# Fitting a nanobody around a proline

A proline sits in a short helical stretch of heterodisulfide reductase subunit A-like protein, the bacterial target of this design. Its ring offers a compact, nonpolar surface, while nearby loops present a phenylalanine, an arginine and a lysine. The binder is a 119-residue nanobody with three variable loops, CDR1 to CDR3. All the structures and binding effects described here come from computer prediction, with no laboratory measurement behind them.

Target sequence: MKKKAILMCSCSFACPSMVNLNFPTFIERVRLEIPHDYMVVHPRLCETNGEALMEDLLKKDGVVYVTAACKIEKQAKLLRDGFQRAGVPMDTHTWKPVSIQFKNTEQAFEDVKKAVEEAGT

Starting nanobody: EVQLVESGGGLVQPGGSLRLSCAASGFTFSDYDMSWVRQAPGKGLEWVATIEDDEDDIDYVDSVKGRFTISRDNAKKSLYLQMNSLRAEDTAVYYCAKHPDGYYNKMYRGQGTLVTVSS

The two are predicted to dock like this:
Amino acid sequence: MKKKAILMCSCSFACPSMVNLNFPTFIERVRLEIPHDYMVVHPRLCETNGEALMEDLLKKDGVVYVTAACKIEKQAKLLRDGFQRAGVPMDTHTWKPVSIQFKNTEQAFEDVKKAVEEAGT
Amino acid sequence: EVQLVESGGGLVQPGGSLRLSCAASGFTFSDYDMSWVRQAPGKGLEWVATIEDDEDDIDYVDSVKGRFTISRDNAKKSLYLQMNSLRAEDTAVYYCAKHPDGYYNKMYRGQGTLVTVSS
Repeated sequence: MKKKAILMCSCSFACPSMVNLNFPTFIERVRLEIPHDYMVVHPRLCETNGEALMEDLLKKDGVVYVTAACKIEKQAKLLRDGFQRAGVPMDTHTWKPVSIQFKNTEQAFEDVKKAVEEAGT
Repeated sequence: EVQLVESGGGLVQPGGSLRLSCAASGFTFSDYDMSWVRQAPGKGLEWVATIEDDEDDIDYVDSVKGRFTISRDNAKKSLYLQMNSLRAEDTAVYYCAKHPDGYYNKMYRGQGTLVTVSS
């Protein structure tokens, strides 16, 4: 059974497409209500230090990463280099992207919950 | 310094139309995704629409799909929102907003332009 890591990108609390999302409430609900082995809040996963983080994390076997961030297509573009450098395919075995863009707190929470449930088994 | 100036708001009857404009300066406009956000009286900010820097990817909140059209003119450093079939619930102050990056680590927005939809 794989461990589950939840990575939440806050986009420096500055993204206009995320203004309907209360990040403090969202983060605390995820921490308290969704089962996980690891939890990370990162301000900007799309930057060099976010890519470096993903490259290093992906070296660990037996973990599924749920990334709650911008829309899935953009996440794929921004994280591609980190996956490539780690030698890990961008597929649902190791990575379950969740868009929190354009959503309110309840919708973002429910989508993360669903992604973590789907990573279970 | 980043400056965003909205204009084109006003009083309009339900079913009417308005076109909002935003003049941008102090950054390379064509490099950034841009959004409209709005704030109804006594409510928090609501995201309305986003247009990416290359104009190929546009997103709207469900309540405005089919009625609002976001567009941009990178040569004029301008963002637009065409609002048709306006409803009372569209009443708000509308803000033009620049998406962040490594050098612009906060949401920049203008002073806003008031749209009132009332009989």

Numbering runs sequentially along each chain and follows no antibody scheme. At the start, binder residues S35, A97, H99 and M107 surround target P16, and acidic binder side chains pair with target K71 and K74. Each mutant is made from, and compared with, the best design so far, called the parent sequence.

## The lysines and the proline pocket

Q: How do D33Y, E52G, D56S and Y103D together affect affinity?

A: Predicted affinity drops sharply. Binder D33 and E52 both form salt bridges with target K74, whereas D56 and Y103 have no stable partner. Removing both acids is a plausible cause, but the mutant cannot be placed reliably on the target, and no single substitution can be blamed.

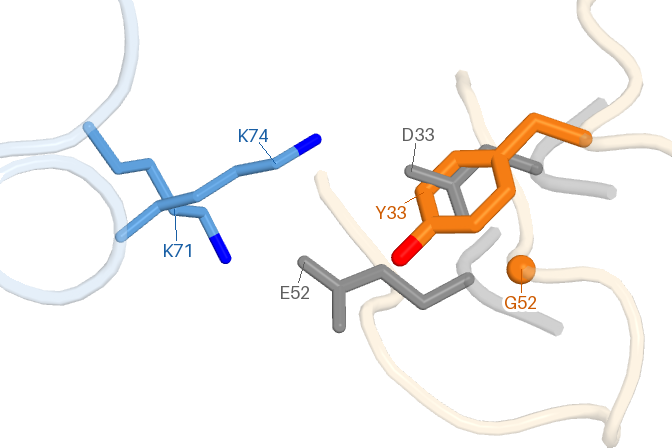
D33Y and E52G near target K71 and K74, with old side chains in gray, new ones in orange and target residues in blue. Only one of the repeated predictions is pictured each time, with dashes for its possible hydrogen bonds; the discussion ignores those that don't recur across predictions.

Q: What is M107E likely to do to binding?

A: It is predicted to diminish it. The CDR3 methionine lies against target A14, P16 and V19, and glutamate keeps only the first two. A carboxylate is costly to pull out of water, and this nonpolar patch probably offers little in return.

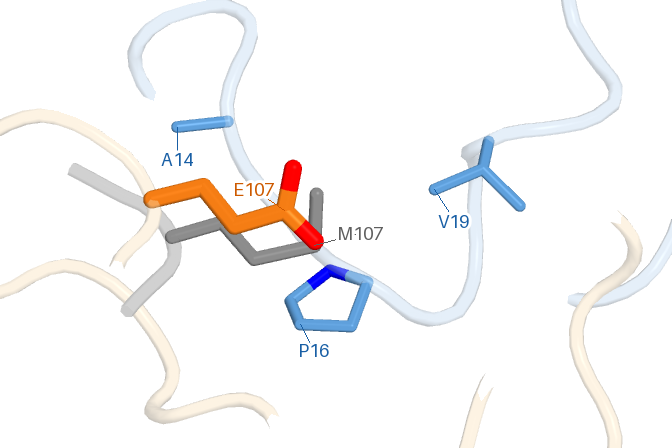
M107E beside target A14, P16 and V19.

Q: What is the binding outcome of S35L?

A: A large predicted reduction. The small CDR1 serine rests against target P16, and with leucine there the model finds no convincing complex. Leucine suits a proline ring chemically, so the likely problem is lack of room.

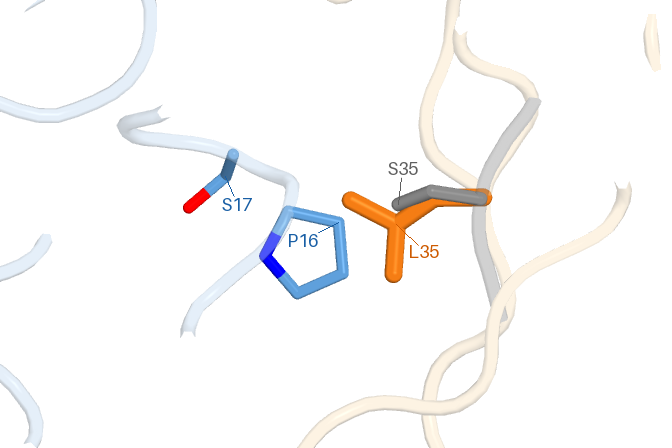
S35L next to target P16 and S17.

Q: Would D57T be a step backward for this binder?

A: No, the prediction is more like standing still. Threonine only grazes target K71, where aspartate makes a salt bridge, and binder P100 gains a backbone hydrogen bond to target R44. Either the bridge matters little or the new bond offsets it. The parent sequence keeps D57.

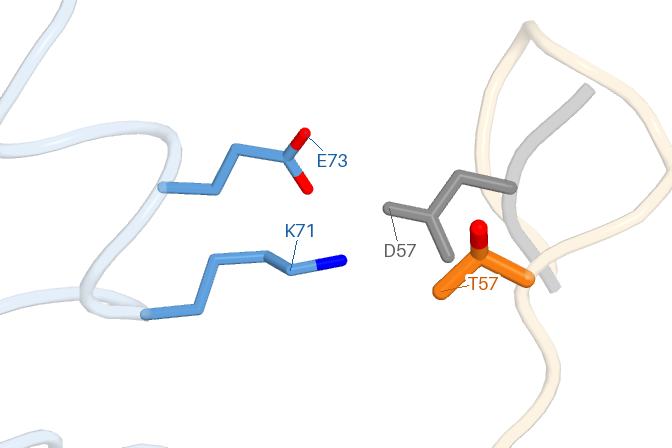
D57T with target K71 and E73.

Q: Does the mutant with D56S, P100D, K106E and M107E gain or lose affinity?

A: It loses a great deal of predicted affinity, and no dependable pose emerges. In the parent sequence, P100 touches target A14 and C15, K106 brushes A14, and M107 covers the nonpolar patch. Three new acids seem a poor match for that surface, consistent with M107E alone.

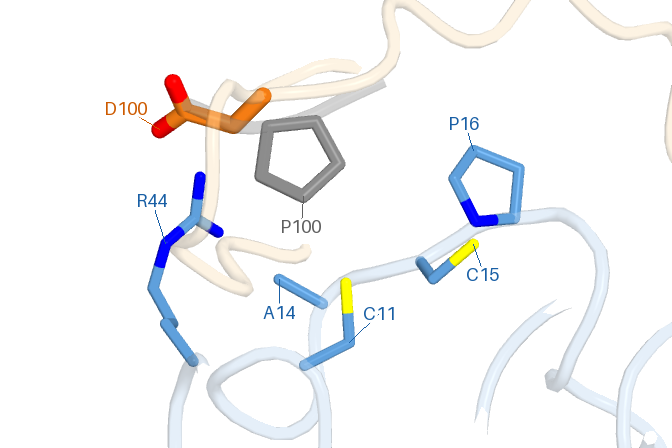
P100D, with the mutant laid onto the parent's pose, near target C11, A14, C15, P16 and R44.

Q: Is there any binding penalty from S35M?

A: Yes, the model predicts a penalty. Methionine reaches target S17 as well as P16, but binder H99 loses P16, and binder M107 loses target A14 and V19. The longer side chain appears to crowd out its neighbors, though its flexibility may make it less disruptive than leucine.

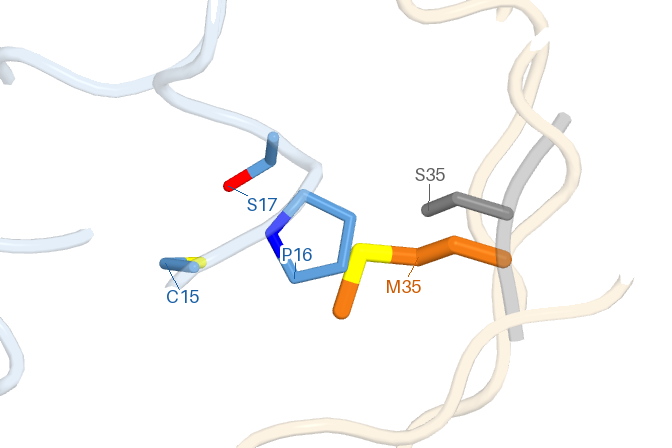
S35M beside target C15, P16 and S17.

Q: What effect does M107K have on affinity?

A: Computed affinity decreases. Lysine holds on to target A14 but gives up P16 and V19. Since both charges fare worse than methionine, the position probably needs nonpolar character. The starting design remains the parent sequence.

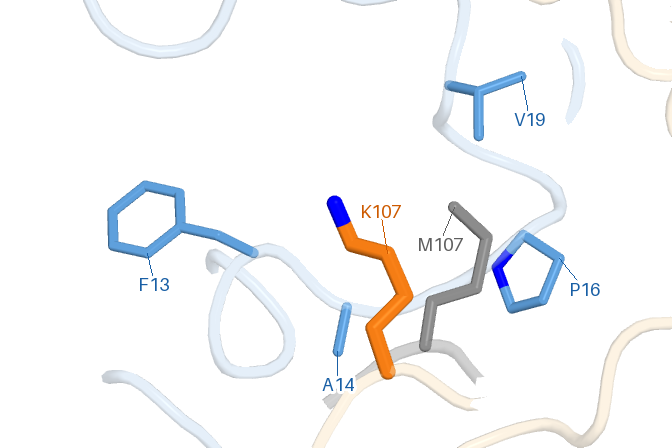
M107K with target F13, A14, P16 and V19.

## CDR3 and the target arginine

Q: What is Y104S likely to do to binding?

A: It is predicted to enhance it, and S104 joins the parent sequence. The tyrosine has no lasting contact, while serine lightly touches target R44. Elsewhere, binder E52 loses its bridge to target K74. These contacts hardly explain the gain, though a smaller residue may let CDR3 settle more comfortably.

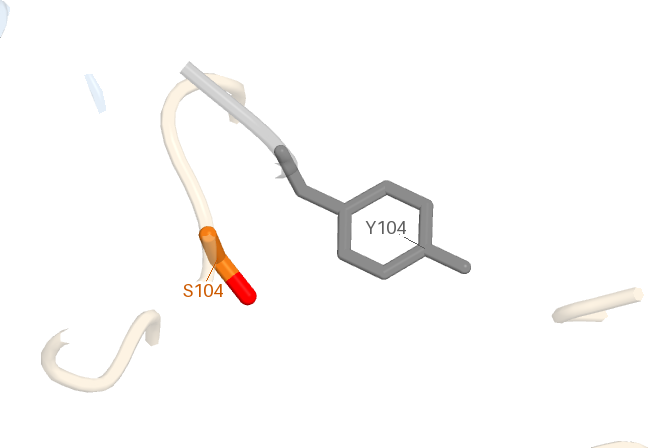
Y104S, with no target residue close enough to draw.

Q: What comes of combining T50I, P100Q, D101E and Y103F?

A: A steep reduction in predicted binding, with no trustworthy pose. In the parent sequence, T50 meets target F102, P100 lies against target C11, A14 and C15, and D101 has a backbone hydrogen bond to target R44. Binder Y103 has no steady partner. Losing the rigid proline could loosen CDR3, but its effect is not isolated.

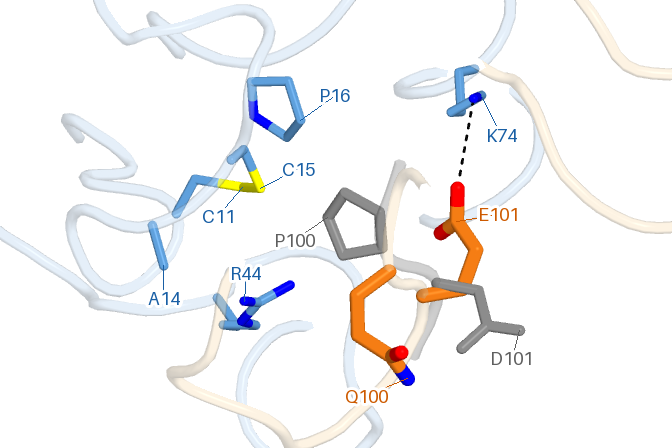
P100Q and D101E near target C11, A14, C15 and R44.

## CDR2 and the target phenylalanine

Q: Would D59Y set this binder back?

A: No, it is a predicted step forward, and Y59 is carried on alongside S104. Aspartate bridges to target K71 and touches target F102, while tyrosine keeps only the F102 contact. An aromatic partner for that ring is apparently worth more than the salt bridge, perhaps because other binder acids lie near the lysine.

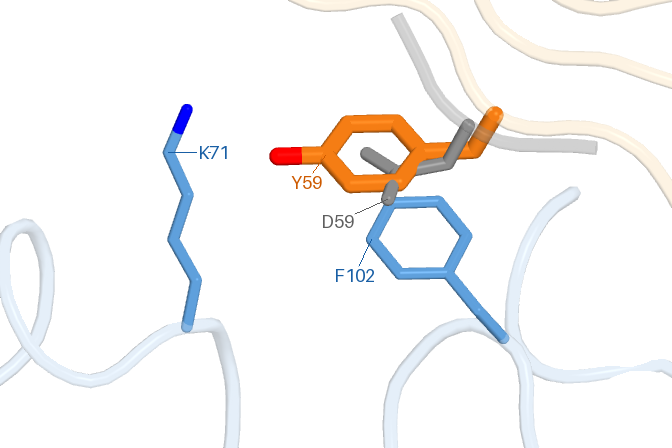
D59Y beside target K71 and F102.

## The CDR3 rim and the nonpolar core

Q: Does the N105I mutant gain or lose affinity relative to the parent sequence?

A: Neither, as modelled affinity is conserved. Both side chains only skim target S12, so isoleucine seems to find little to bury itself against. Binder P100 loses its contact with target C11, and the substitution is not kept.

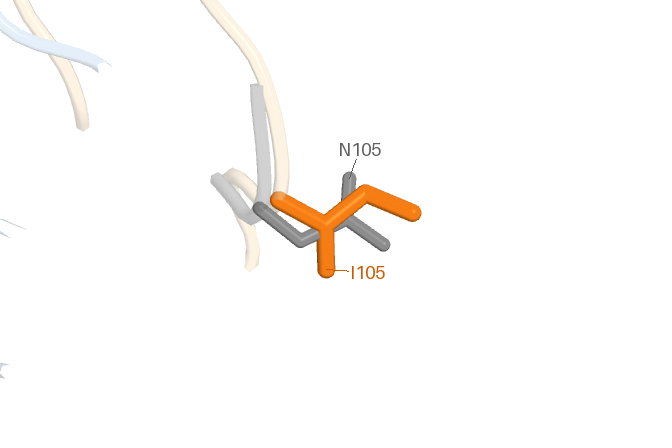
N105I, with no target residue near enough to be shown.

Q: Does H99D carry a binding penalty?

A: None is predicted, and no bonus either. Histidine rests on target P16, whereas aspartate only brushes C15 and P16. Binder D33 gains a salt bridge to target K71, while binder P100 loses target C11. These shifts may cancel out, and H99 stays.

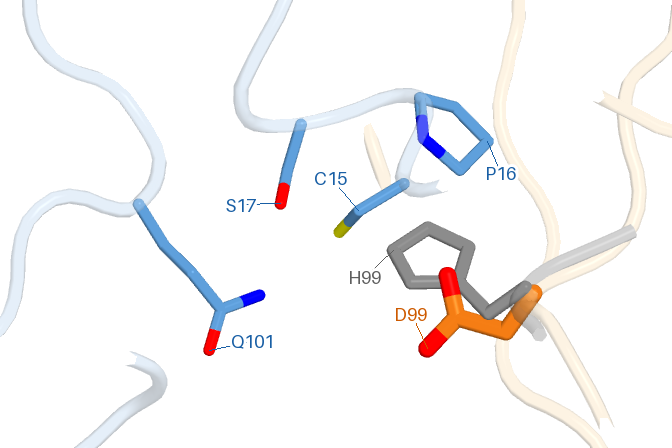
H99D among target C15, P16, S17 and Q101.

Q: How does affinity respond to E52D, Y59D, S104Y and M107L?

A: Predicted affinity falls steeply. Binder position 52 loses its current bridge to target K71 as D59 picks one up. Leucine at 107 trades target A14 for V19, and binder L45 gains contacts with target V19 and N20. Binder positions 101 and 104 both lose the backbone hydrogen bonds that the parent now makes to target R44. Reversing two favorable substitutions is the simplest explanation, although the other two may contribute.

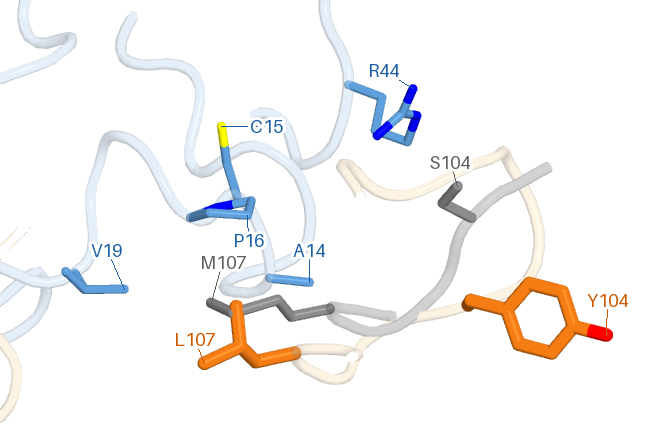
M107L and S104Y with target A14, C15, P16, V19 and R44.

Q: What are S35V, D101W, N105K and M107L likely to do together?

A: They are expected to weaken binding greatly, and the complex has no reliable arrangement. The substitutions alter two binder residues touching target P16, one bonded to target R44 and one grazing target S12. Branched valine may crowd position 35, but this mutant cannot establish that.

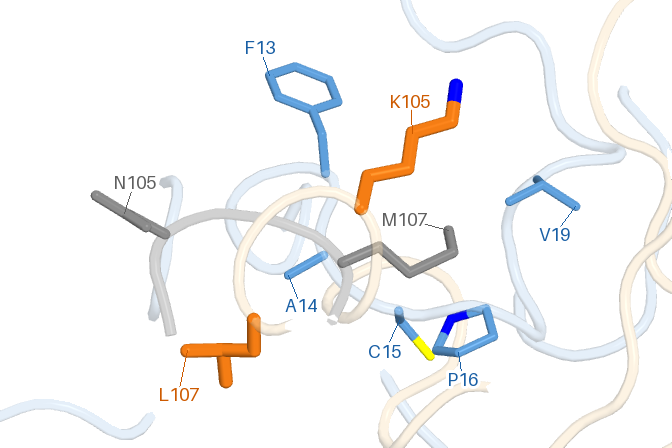
M107L and N105K, with the mutant laid onto the parent's pose, near target F13, A14, C15, P16 and V19.

Q: What is the binding outcome of T50K, Y59T, S104K and M107I?

A: A large computed reduction, without a credible pose. Binder T50 and Y59 both contact target F102, S104 bonds to target R44, and M107 covers target A14 and P16. All three areas change at once, and the added lysines may also be repelled by target K71 and R44.

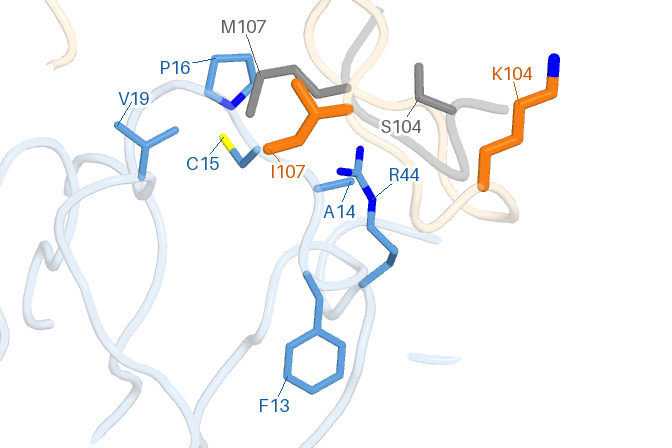
M107I and S104K near target A14, P16, V19 and R44.

## The polar edges

Q: Would G102T be a step backward?

A: No, predicted binding holds about level. Glycine and threonine alike make only glancing contact with target R44 and E47, suggesting a tolerant spot at the edge. Binder L45 gains a contact with target V19 to no clear benefit, so the parent sequence is unchanged.

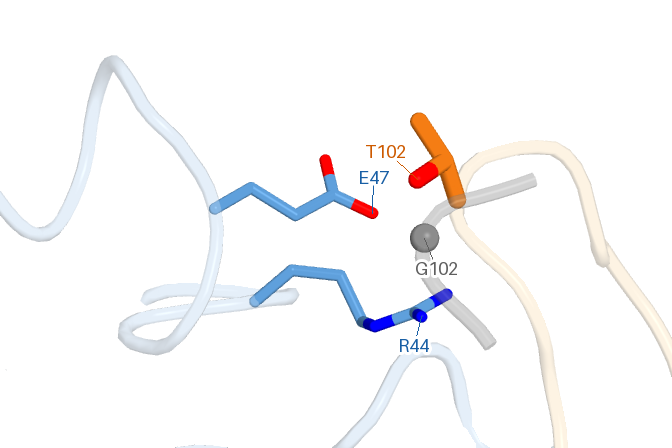
G102T beside target R44 and E47.

Q: Does combining E52D, I58K, G102S and N105I gain or lose affinity?

A: It gains predicted affinity, and all four substitutions enter the parent sequence. Binder D52 keeps the bridge to target K71, and binder D33 now joins it. Little else changes: binder position 58 still lacks a partner, S102 skims target R44 and E47, and I105 skims target S12. The paired acids might explain the gain, but no substitution can take the credit, and N105I alone is about neutral.

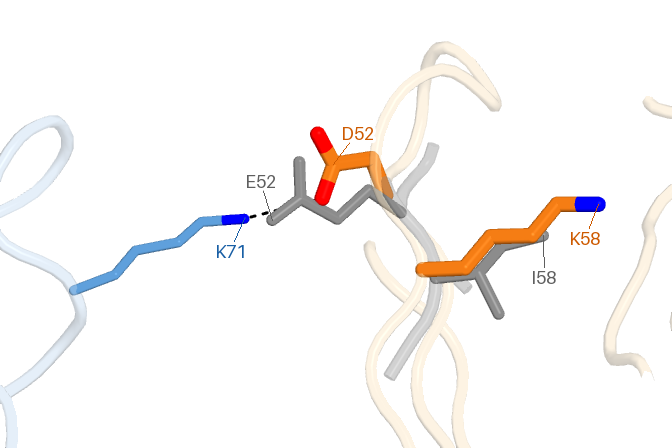
E52D and I58K with target K71.

Q: Is there a binding penalty from D33Y, Y59D, S102G and S104Y?

A: Yes, a heavy one in the model. Binder positions 33 and 52 lose their bridges to target K71, which pairs with binder D57 and D59 instead, and Y33 merely brushes target K74. Binder position 104 loses its hydrogen bond to target R44, binder V37 slips off target P16, and position 102 stays peripheral. Replacement salt bridges apparently cannot make up for the combined changes.

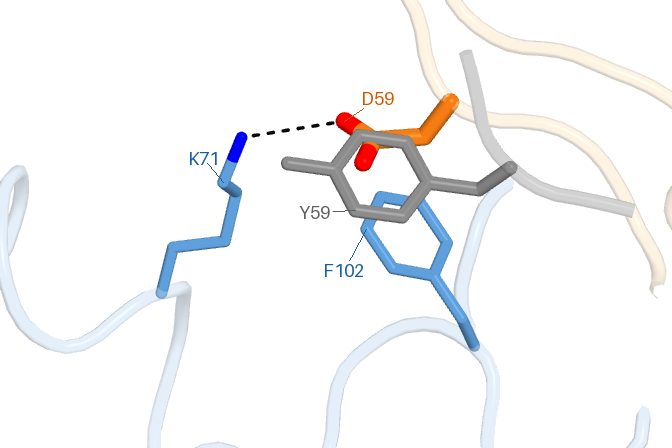
Y59D next to target K71 and F102.

## Between the proline and the phenylalanine

Q: What effect do S35R, T50R, H99Q and S102E have on affinity?

A: Predicted affinity decreases greatly, leaving no well-defined complex. Binder S35 and H99 flank target P16, T50 meets target F102, and S102 sits at the rim. Two long, charged arginines probably fit badly where small residues face nonpolar rings, though neither is tested alone. The parent sequence stands.

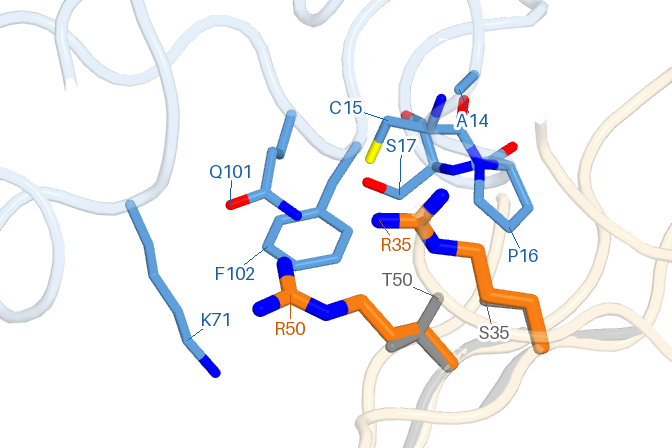
T50R and S35R, with the mutant laid onto the parent's pose, near target P16, S17, K71 and F102.

## The whole interface

The best design carries E52D, I58K, D59Y, G102S, Y104S and N105I, and its predicted binding is far better than that of the starting nanobody. The model places it on the target with confidence.

Final nanobody: EVQLVESGGGLVQPGGSLRLSCAASGFTFSDYDMSWVRQAPGKGLEWVATIDDDEDDKYYVDSVKGRFTISRDNAKKSLYLQMNSLRAEDTAVYYCAKHPDSYSIKMYRGQGTLVTVSS

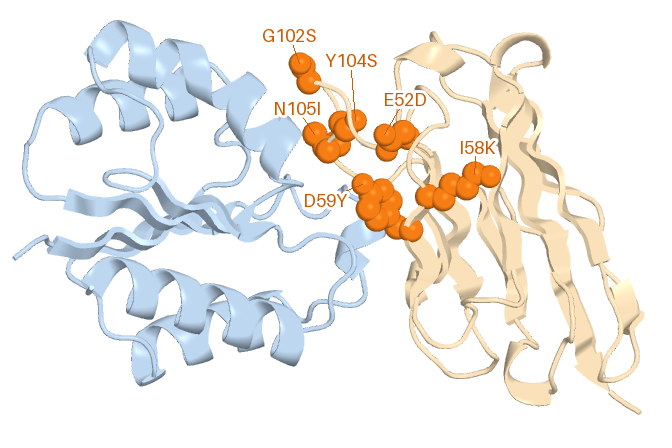
The final complex, with the target in pale blue, the binder in pale orange and side chains that differ from the start as orange spheres.

The predictions favor a close fit around target P16, supplied by binder S35, V37, W47, A97, H99 and M107. Small serine does best among the residues tried at 35, as does flexible, nonpolar methionine at 107, which also reaches target A14 and V19. Position 99 is more forgiving. Binder P100 extends this surface over target C11, A14 and C15, although it is only ever replaced alongside other residues.

Around that core, the predictions favor an aromatic residue at binder position 59, joining W47 and T50 against target F102. They prefer serine to tyrosine at 104, where S104 and D101 make backbone hydrogen bonds to target R44. Acids at binder positions 33 and 52 pair with target K71, while the bridges from 57 and 59 appear dispensable. The clearest things to avoid are bulk at 35 and charge at 107. Changing several core contacts at once is also risky, since such mutants repeatedly lose their predicted pose.